Substitutions in an antibody Fv against a DUF192 domain-containing protein

The target is a DUF192 domain-containing protein from Candidatus Pacearchaeota archaeon: MVIFKFRHKSAEFSLNVFECKTILQKASGLMFRRKSGSLLFHFKKYTREPIHSFFCVPFLAIWFCDEKIVDFRYVKPWQLSVRSRKKFNKLLEIPNTDEKFAFFLDKFRKI

The starting Fv, numbered sequentially along each chain, is: VH: EVQLLESGGGLVQPGGSLRLSCAASGFTFSKYPMAWVRQAPGKGLEWVSLLLNDGSIPYYADSVKGRFTISRDNSKNTLFLQMNRLRVEDTAVYFCVRLNTELEGSFDLWGRGTLVTVSS VL: DIQMTQSPSTLSASVGDRVTMTCRASQTILTNLAWYQQKPGKAPKLLIYQASNLHSGIPSRFSGSGSGTEFTLTISSLQPDDVATYYCQQNYPTMTFGLGTKVEIK

Predicted complex (target, then binder):
Amino acid sequence: MVIFKFRHKSAEFSLNVFECKTILQKASGLMFRRKSGSLLFHFKKYTREPIHSFFCVPFLAIWFCDEKIVDFRYVKPWQLSVRSRKKFNKLLEIPNTDEKFAFFLDKFRKI
Amino acid sequence: EVQLLESGGGLVQPGGSLRLSCAASGFTFSKYPMAWVRQAPGKGLEWVSLLLNDGSIPYYADSVKGRFTISRDNSKNTLFLQMNRLRVEDTAVYFCVRLNTELEGSFDLWGRGTLVTVSS
Amino acid sequence: DIQMTQSPSTLSASVGDRVTMTCRASQTILTNLAWYQQKPGKAPKLLIYQASNLHSGIPSRFSGSGSGTEFTLTISSLQPDDVATYYCQQNYPTMTFGLGTKVEIK
């Protein structure tokens, strides 16, 4: 586990994450995990490939293009296609089983 | 009428193979993930396999992984289950089911089932 | 993984009785529970999803409640057509069915 730091609206945040190399088959990294910490995926290329949330607990998805957040979404289980509005090369998944889930969910609300 | 109709069940010896089919009608088949659920005689329900609406990603229960293959042909509104290396404990009625993402991943449509009997 | 325990295994009641059956999850599933009705020789039918949402076309005498680990299905006035086995099913995040509660008329 490592500490991942990032910015949103002039505030800096940090979170303990498990770093993952990406071989995504449209699947969330949280599949079949009843309890998990947060996952950070690194992609070699910029992409808009969707993920699905089949067999996942609820999670907050945050997409990054380099150091900038380009989209975020609360993801319910059993959704077929969860997509960033813009290209990204990192994806942070914060499951509802991470102790900081409620904090980040409160900070990342869409109007 | 919205319905699912399974076929292909029967009697087979252990180690044998069967292929189940499920014909869908009355709804847009390609919009829905589909699954197989089985019920051993006198027993409860067990999820077997699930396939996303476009056929791209299958999932299997551990008890059948490596032996069963789920597939679909959206042009023919048909779901399939290829069952290989069958065991006595695979004896069950196999139901074709529709998963509804708008109903939070519940199974809102079930076929009548087809009986698979694995016996020497 | 998650065990789903239904009780009672069999329930006998008279027409018109209020009938309640329970489903317990070995760990919290929030509200991620569905109820199915299966009549003898027939396929299961969805009654309730997300613990308390009545599926379209199901009579209003059926209701569900609960969250976390404890859930109930209630039939407010038992009818002859309600003779069946009732299964609960969790989908958080896997899929597990209970062993069922068989409802009979006295």
């Amino acid at each position: 586990m490592v500490i991942f730091k990032f910015r949103h609206k002039s505030a800096e945040f940090s979170l303990n994450v498990f770093e993952c190399k990406t071989i995504l088959q449209k699947a969330s990294g949280l599949m079949f995990r009843r309890k998990s910490g947060s996952l950070l995926f690194h992609f070699k290329k910029y992409t808009r490939e969707p993920i699905h949330s089949f067999f996942c607990v609820p999670f907050l998805a945050i997409w990054f293009c380099d150091e900038k957040i380009v989209d975020f979404r609360y993801v319910k289980p059993w959704q077929l296609s969860v997509r960033s509005r813009k290209k990204f090369n990192k994806l942070l998944e914060i499951p509802n089983t991470d102790e900081k889930f409620a904090f980040f969910l409160d900070k990342f609300r869409k109007i | 009428e919205v319905q699912l109709l399974e076929s292909g069940g029967g009697l087979v010896q252990p180690g044998g193979s069967l292929r189940l089919s499920c014909a869908a009608s009355g709804f847009t088949f390609s919009k829905y993930p589909m699954a197989w659920v089985r019920q051993a005689p006198g027993k409860g329900l067990e999820w077997v396999s699930l396939l996303l609406n476009d056929g791209s990603i299958p999932y299997y229960a551990d008890s059948v992984k490596g032996r069963f293959t789920i597939s679909r042909d959206n042009s023919k509104n048909t779901l399939f289950l290829q069952m290989n290396r069958l065991r006595v404990e695979d004896t069950a009625v196999y139901f074709c089911v529709r998963l509804n993402t708008e109903l939070e991943g519940s199974f809102d449509l079930w076929g009548r089932g087809t009986l698979v009997t694995v016996s020497s | 993984d998650i065990q789903m325990t239904q009780s009672p295994s069999t329930l006998s009641a008279s027409v018109g009785d209020r009938v309640t059956m329970t489903c317990r999850a070995s760990q919290t599933i929030l509200t991620n529970l569905a109820w199915y009705q299966q009549k003898p020789g027939k396929a299961p039918k969805l009654l309730i999803y997300q613990a308390s949402n009545l599926h379209s076309g199901i009579p209003s005498r059926f209701s569900g409640s609960g969250s976390g680990t404890e859930f109930t299905l209630t039939i407010s006035s038992l009818q002859p057509d309600d003779v069946a086995t009732y299964y609960c099913q969790q989908n958080y995040p896997t899929m597990t069915f209970g062993l069922g509660t068989k409802v009979e008329i006295k």

All structures and binding effects here are computed predictions, and nothing has been measured.

For light-chain Y92W/P93T, the model predicts impaired binding. The tryptophan keeps the tyrosine's contacts with target V57 and P58 but loses its hydrogen bonds to N96 and, through the backbone, R34. The threonine lies against target F32, R33 and R34, giving up the F55–V57 stretch that proline covers.

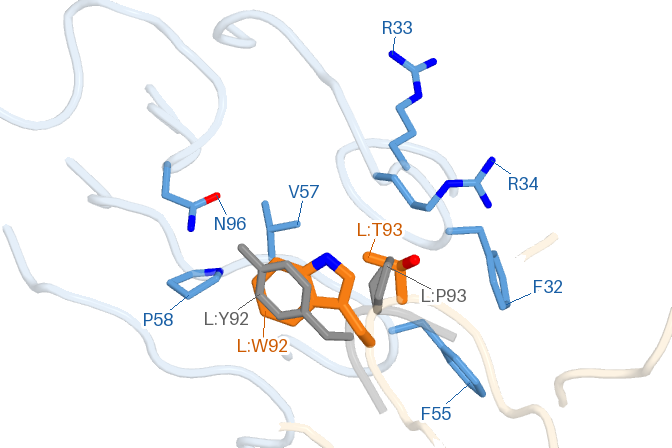
Light-chain Y92W/P93T near target R34, V57 and N96, with old side chains gray, new ones orange and target residues blue. In every panel, a dashed line is a polar contact in that particular model; the discussion ignores those that don't recur across predictions.

Given heavy-chain N53G with light-chain P93R, the model expects greatly diminished binding. Glycine removes the side chain beside target L80, while arginine may bring like charge too near target R34. No reliable complex emerges to support either explanation.

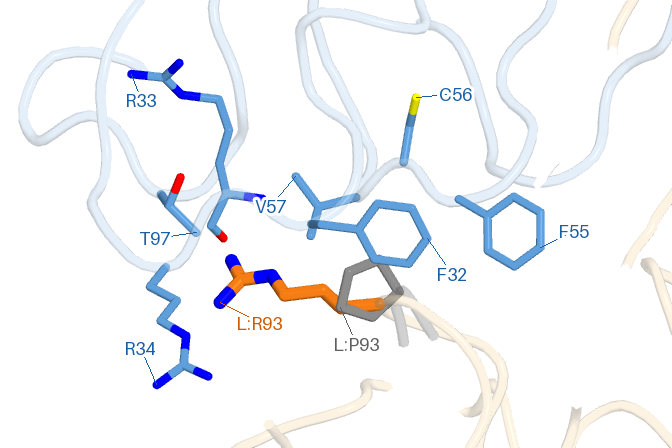
Light-chain P93R with target R33, R34 and F55.

The heavy-chain D54E/Y59T variant is predicted to outperform the starting design, and becomes the incumbent. Threonine retains target F32 and F55 but loses M31 and the hydrogen bond to H52, while neither acidic residue touches the target steadily. The contacts do not explain the gain.

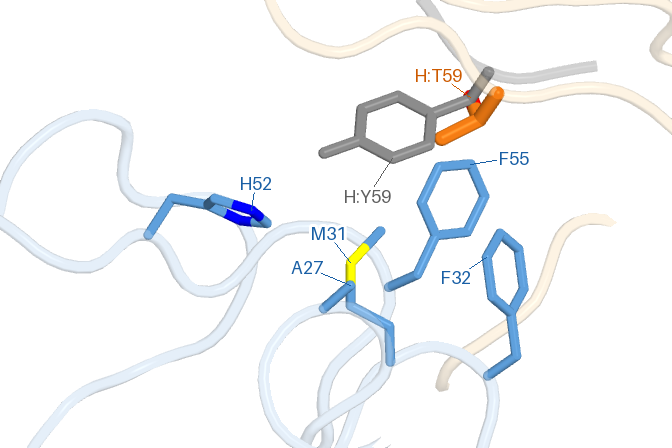
Heavy-chain Y59T with target M31, F32, H52 and F55.

Predicted affinity after heavy-chain G105M with light-chain N91I stands far below the incumbent's. The glycine grazes target W78, and the asparagine rests against it and makes a backbone hydrogen bond. The replacements may crowd this tryptophan, though the variant cannot be placed with confidence.

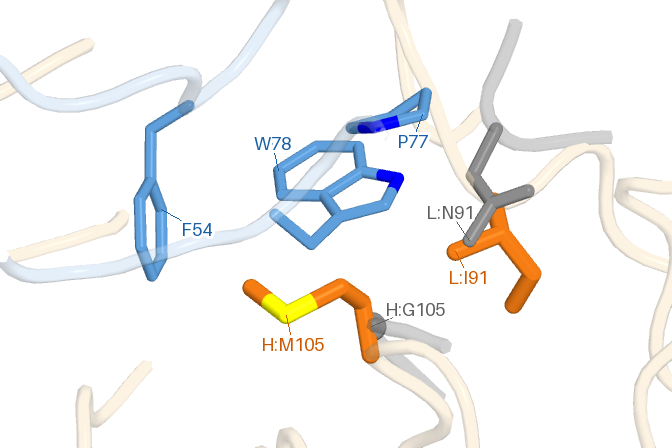
Heavy-chain G105M and light-chain N91I overlaid on the incumbent's pose, near target W78.

Introduced into the incumbent, heavy-chain T101Y with light-chain P93I produces a large computed loss in binding. Tyrosine meets target F54 and L80, as threonine does. Isoleucine, however, keeps only target R34, whereas proline also reaches F32, F55, C56 and V57, suggesting a poorer fit for CDR-L3.

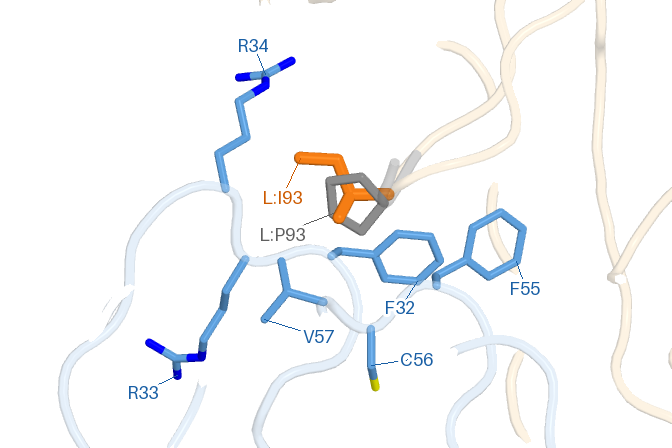
Light-chain P93I with target F32, R34 and F55–V57.

For heavy-chain I57S/G105W, the model predicts severely impaired binding. The original residues only brush target H52 and W78, respectively, and the variant has no dependable pose. Bulk again replaces this CDR-H3 glycine, so the loop may need its small size or backbone freedom.

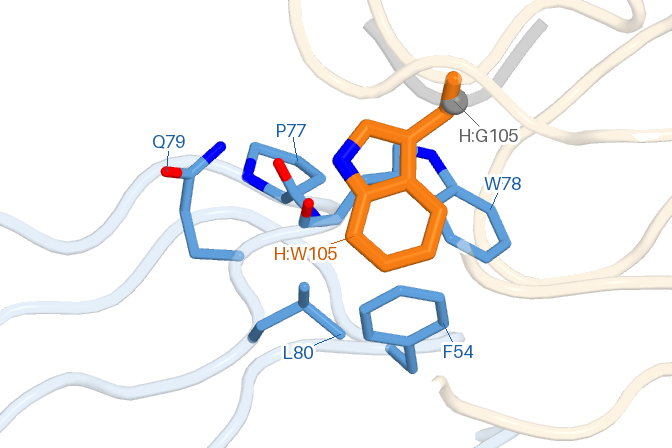
Heavy-chain G105W overlaid on the incumbent's pose, near target F54 and W78.

Given heavy-chain T59Y with light-chain P93V/T94S, the model expects diminished binding. Tyrosine regains target M31, but valine keeps only target R34 and V57, and serine just skims F55. Backbone hydrogen bonds to target R34 disappear at light-chain T28 and Y92, which a new one at light-chain D1 may not offset.

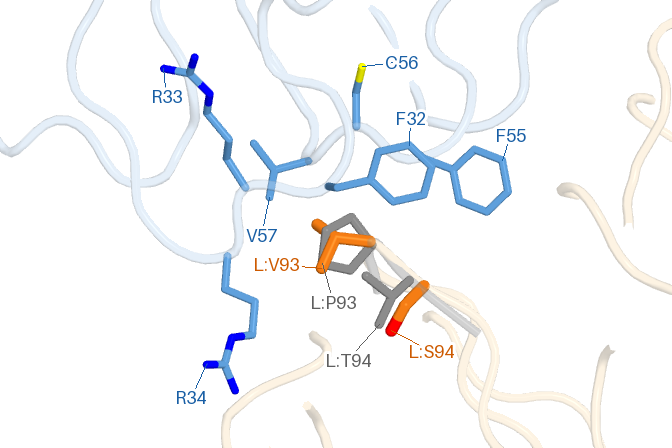
Light-chain P93V/T94S with target R34, F55 and V57.

The variant pairing heavy-chain S106G with light-chain P93G performs far worse than the incumbent in prediction. The serine has no stable target contact, but the proline sits among target F32, R34 and F55–V57. No trustworthy complex results, perhaps because the glycines loosen both CDR3 loops.

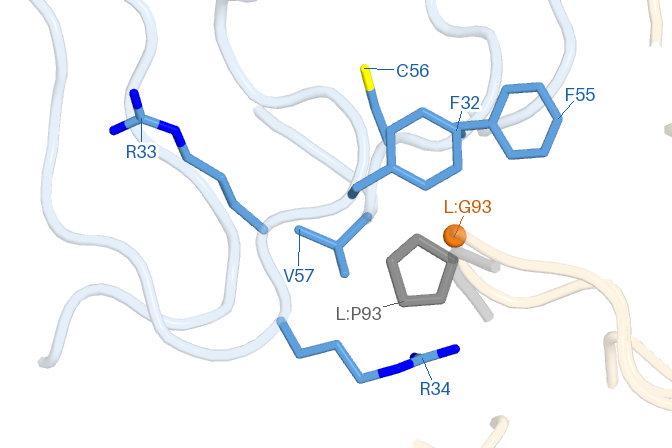
Light-chain P93G with target F32, R34 and F55–V57.

Modelled affinity after heavy-chain L50Q with light-chain T28E falls far below the incumbent's. Glutamate preserves the backbone hydrogen bond to target R34. Glutamine keeps target F55 but trades F54 for F32, and heavy-chain W47 loses target F55. A polar amide probably suits this aromatic patch less well than leucine.

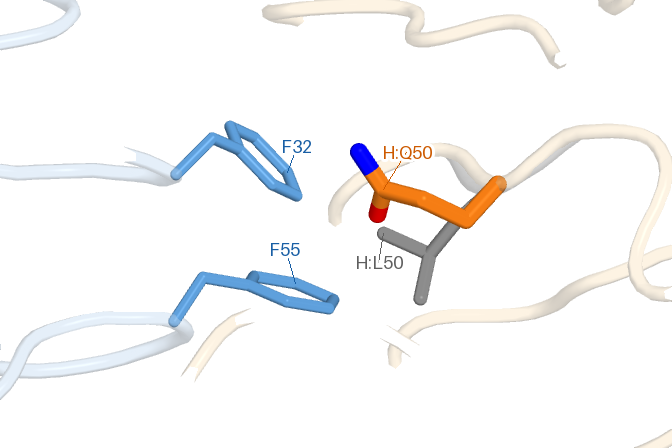
Heavy-chain L50Q near target F32 and F55, with the incumbent overlaid on the new pose.

Introduced together, heavy-chain P33A/T59Y and light-chain P93V produce a predicted gain in binding. Alanine keeps target F54 but releases L80, and tyrosine recovers target M31 and the H52 hydrogen bond. Valine retains only target F32 and R34. Nearby, heavy-chain T101 gains a backbone hydrogen bond to target Q79, and light-chain D1 a salt bridge to target R34. The same tyrosine and valine fare worse in the earlier design, so the difference presumably lies in adding the alanine, keeping light-chain T94, or both. This becomes the incumbent, still carrying heavy-chain D54E.

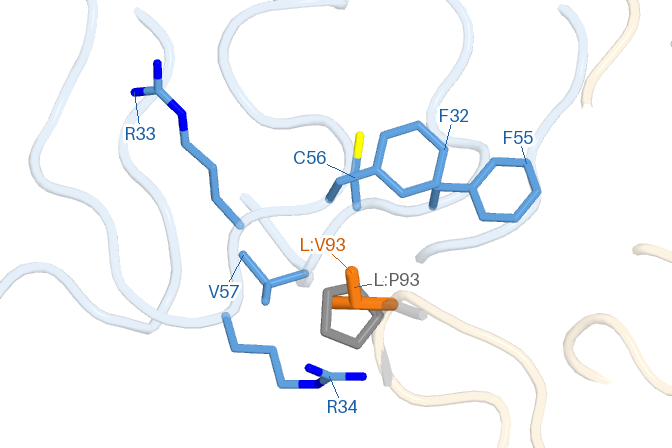
Light-chain P93V with target F32, R34 and F55.

For heavy-chain E104D with light-chain V93G, the model predicts impaired binding. The shorter acid maintains the salt bridge to target K76. Glycine exchanges valine's packing against target F32 and R34 for glancing contacts, a plausible cost, although heavy-chain T101 also loses its packing against target Q79.

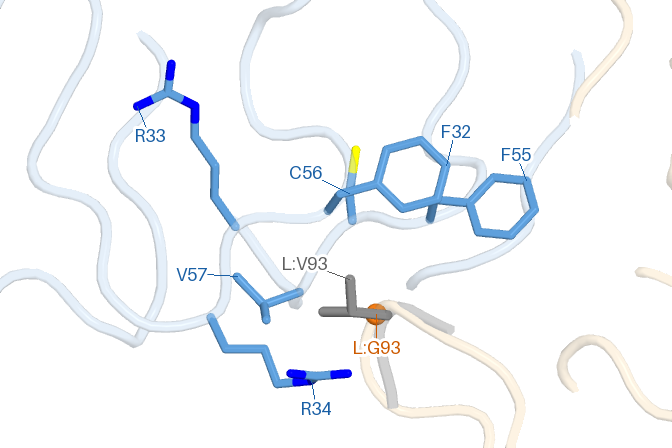
Light-chain V93G with target F32, R34, F55 and C56.

Given heavy-chain A33W with light-chain L30N/M95L, the model expects sharply diminished binding. Tryptophan reaches beyond target F54 to M31 and F55, and the Fv shifts, possibly to accommodate it. The new leucine keeps target F55 but loses W78, while the asparagine grazes target P77 instead of N96.

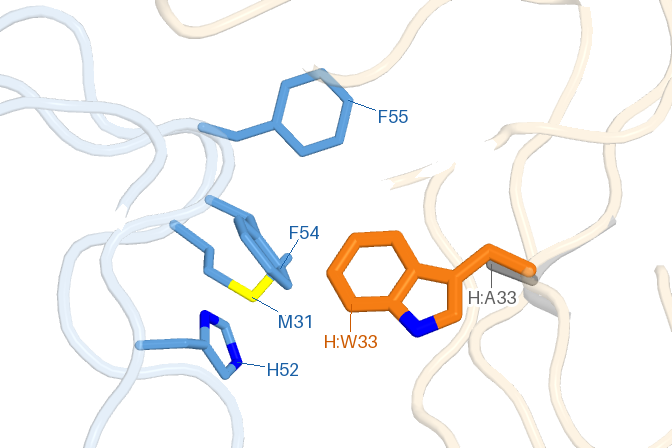
Heavy-chain A33W near target M31, F54 and F55, with the incumbent overlaid on the new pose.

The design combining heavy-chain N53D and light-chain T94S is predicted to perform worse than the incumbent. Aspartate loses target L80, an unfavorable neighbor for a charge. Serine loses threonine's hydrogen bond to target R34, and light-chain D1 loses its salt bridge there. Either substitution could be responsible.

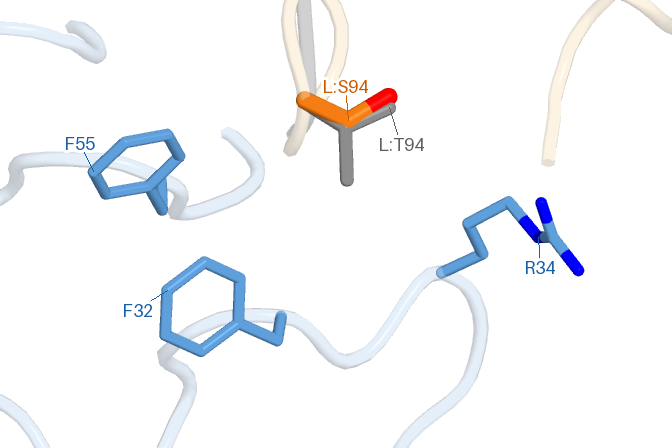
Light-chain T94S with target F32, R34 and F55.

Computed affinity after light-chain H55Q/V93G/T94S stands far below the incumbent's. Neither histidine nor glutamine steadily engages the target, and here serine keeps the hydrogen bond to target R34. Glycine merely brushes target F32 and R34, so losing valine's packing is the visible difference, though it may not explain so large a drop.

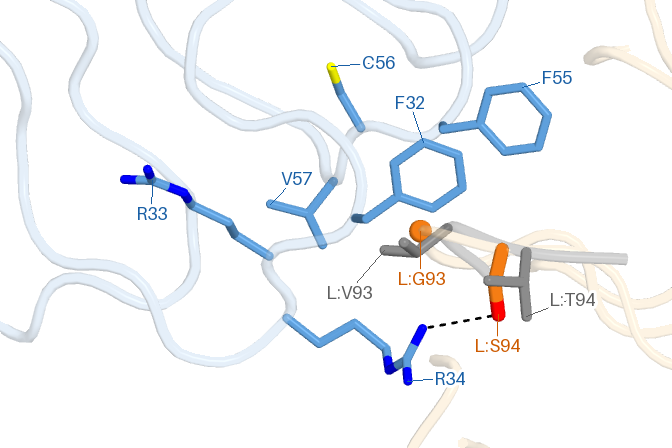
Light-chain V93G/T94S with target F32, R34 and F55.

Introduced into the incumbent, light-chain Y92N/V93L produces a predicted loss in binding. Asparagine keeps the backbone hydrogen bond to target R34 but lacks tyrosine's packing against R34 and V57. Leucine adds target R33, F55 and C56, yet heavy-chain L99 and T101 both lose target W78, so local gains may come at a cost elsewhere.

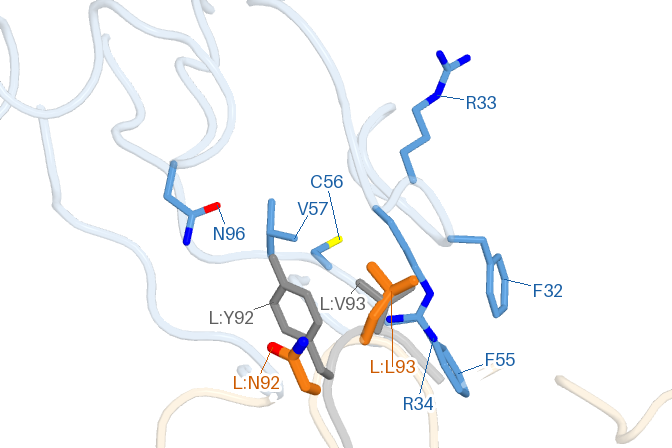
Light-chain Y92N/V93L with target R33, R34, F55 and V57.

For heavy-chain L52F with light-chain Q27N/Y92R, the model predicts severely impaired binding. The leucine normally fits among target H52, F54 and L80, while the glutamine grazes target R34 and the tyrosine lies against it. Crowding by phenylalanine and repulsion between arginines are plausible, but the variant's placement is too uncertain to tell.

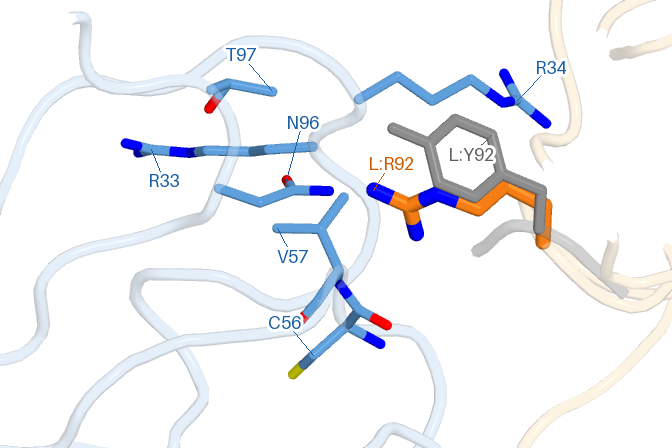
Light-chain Y92R overlaid on the incumbent's pose, near target R33, R34 and V57.

Given heavy-chain A33S/Y59F/T101L, the model expects much weaker binding. Serine loses target F54. Phenylalanine loses target F55 and, lacking a hydroxyl, the hydrogen bond to H52. Leucine gains target F54 but gives up Q79. The whole pose moves, making these effects hard to separate.

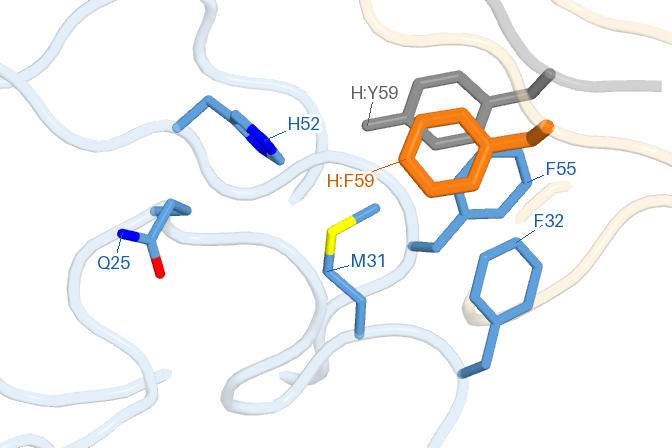
Heavy-chain Y59F with target M31, F32, H52 and F55.

The design pairing heavy-chain L52S with light-chain T94S is predicted to perform far worse than the incumbent. Where leucine spans target H52, F54 and L80, serine scarcely reaches F54, probably leaving hydrophobic surface poorly covered. The light-chain serine loses the hydrogen bond to target R34, and heavy-chain T101 releases target Q79.

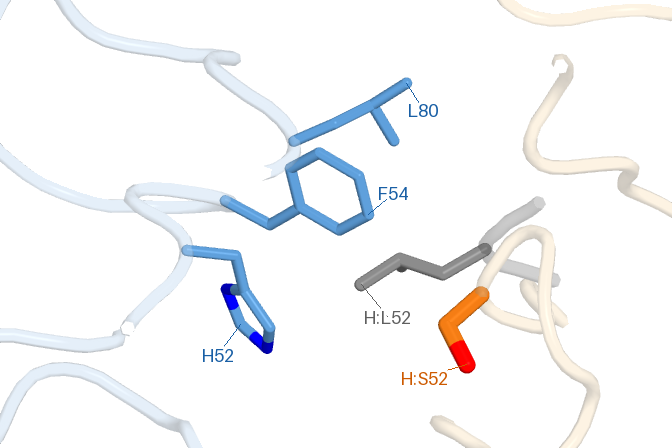
Heavy-chain L52S with target H52, F54 and L80.

The best design overall differs from the start by heavy-chain P33A/D54E and light-chain P93V, and is predicted to bind better, with moderate confidence in its interface: VH: EVQLLESGGGLVQPGGSLRLSCAASGFTFSKYAMAWVRQAPGKGLEWVSLLLNEGSIPYYADSVKGRFTISRDNSKNTLFLQMNRLRVEDTAVYFCVRLNTELEGSFDLWGRGTLVTVSS VL: DIQMTQSPSTLSASVGDRVTMTCRASQTILTNLAWYQQKPGKAPKLLIYQASNLHSGIPSRFSGSGSGTEFTLTISSLQPDDVATYYCQQNYVTMTFGLGTKVEIK

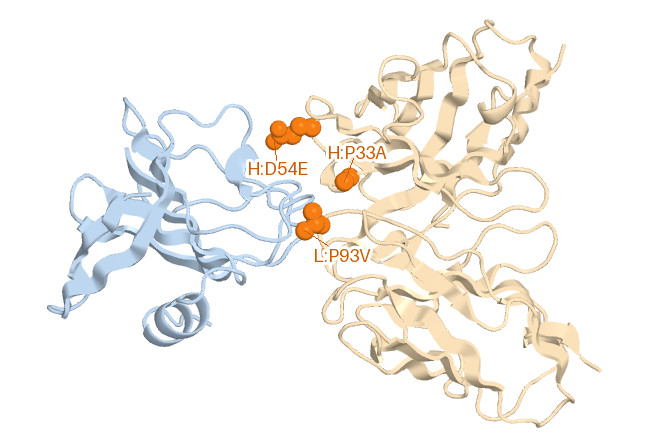
The final complex, with the target pale blue, the Fv pale orange and the side chains of heavy-chain P33A/D54E and light-chain P93V as orange spheres.

Because no substitution is tested alone, individual preferences remain inferences. The predictions favor hydrophobic coverage of the target loops bearing F54, F55, W78 and L80, supplied by a small heavy-chain A33, heavy-chain W47, L50, L52 and L99, and light-chain M95. Around this, they favor a neutral heavy-chain N53 beside target L80, heavy-chain Y59 hydrogen bonding to target H52 (though threonine also serves in one background), and an acidic heavy-chain E104 facing target K76. Heavy-chain T101 and light-chain N91 add backbone hydrogen bonds to target Q79 and W78, respectively.

At target R34, the predictions favor an acidic light-chain D1, the ring of light-chain Y92, a compact proline or valine at light-chain 93, and threonine at light-chain 94. They argue against bulk at heavy-chain 33 or 105, polar replacements for heavy-chain L50 or L52, glycine at light-chain 93, and arginine at light-chain 92 or 93.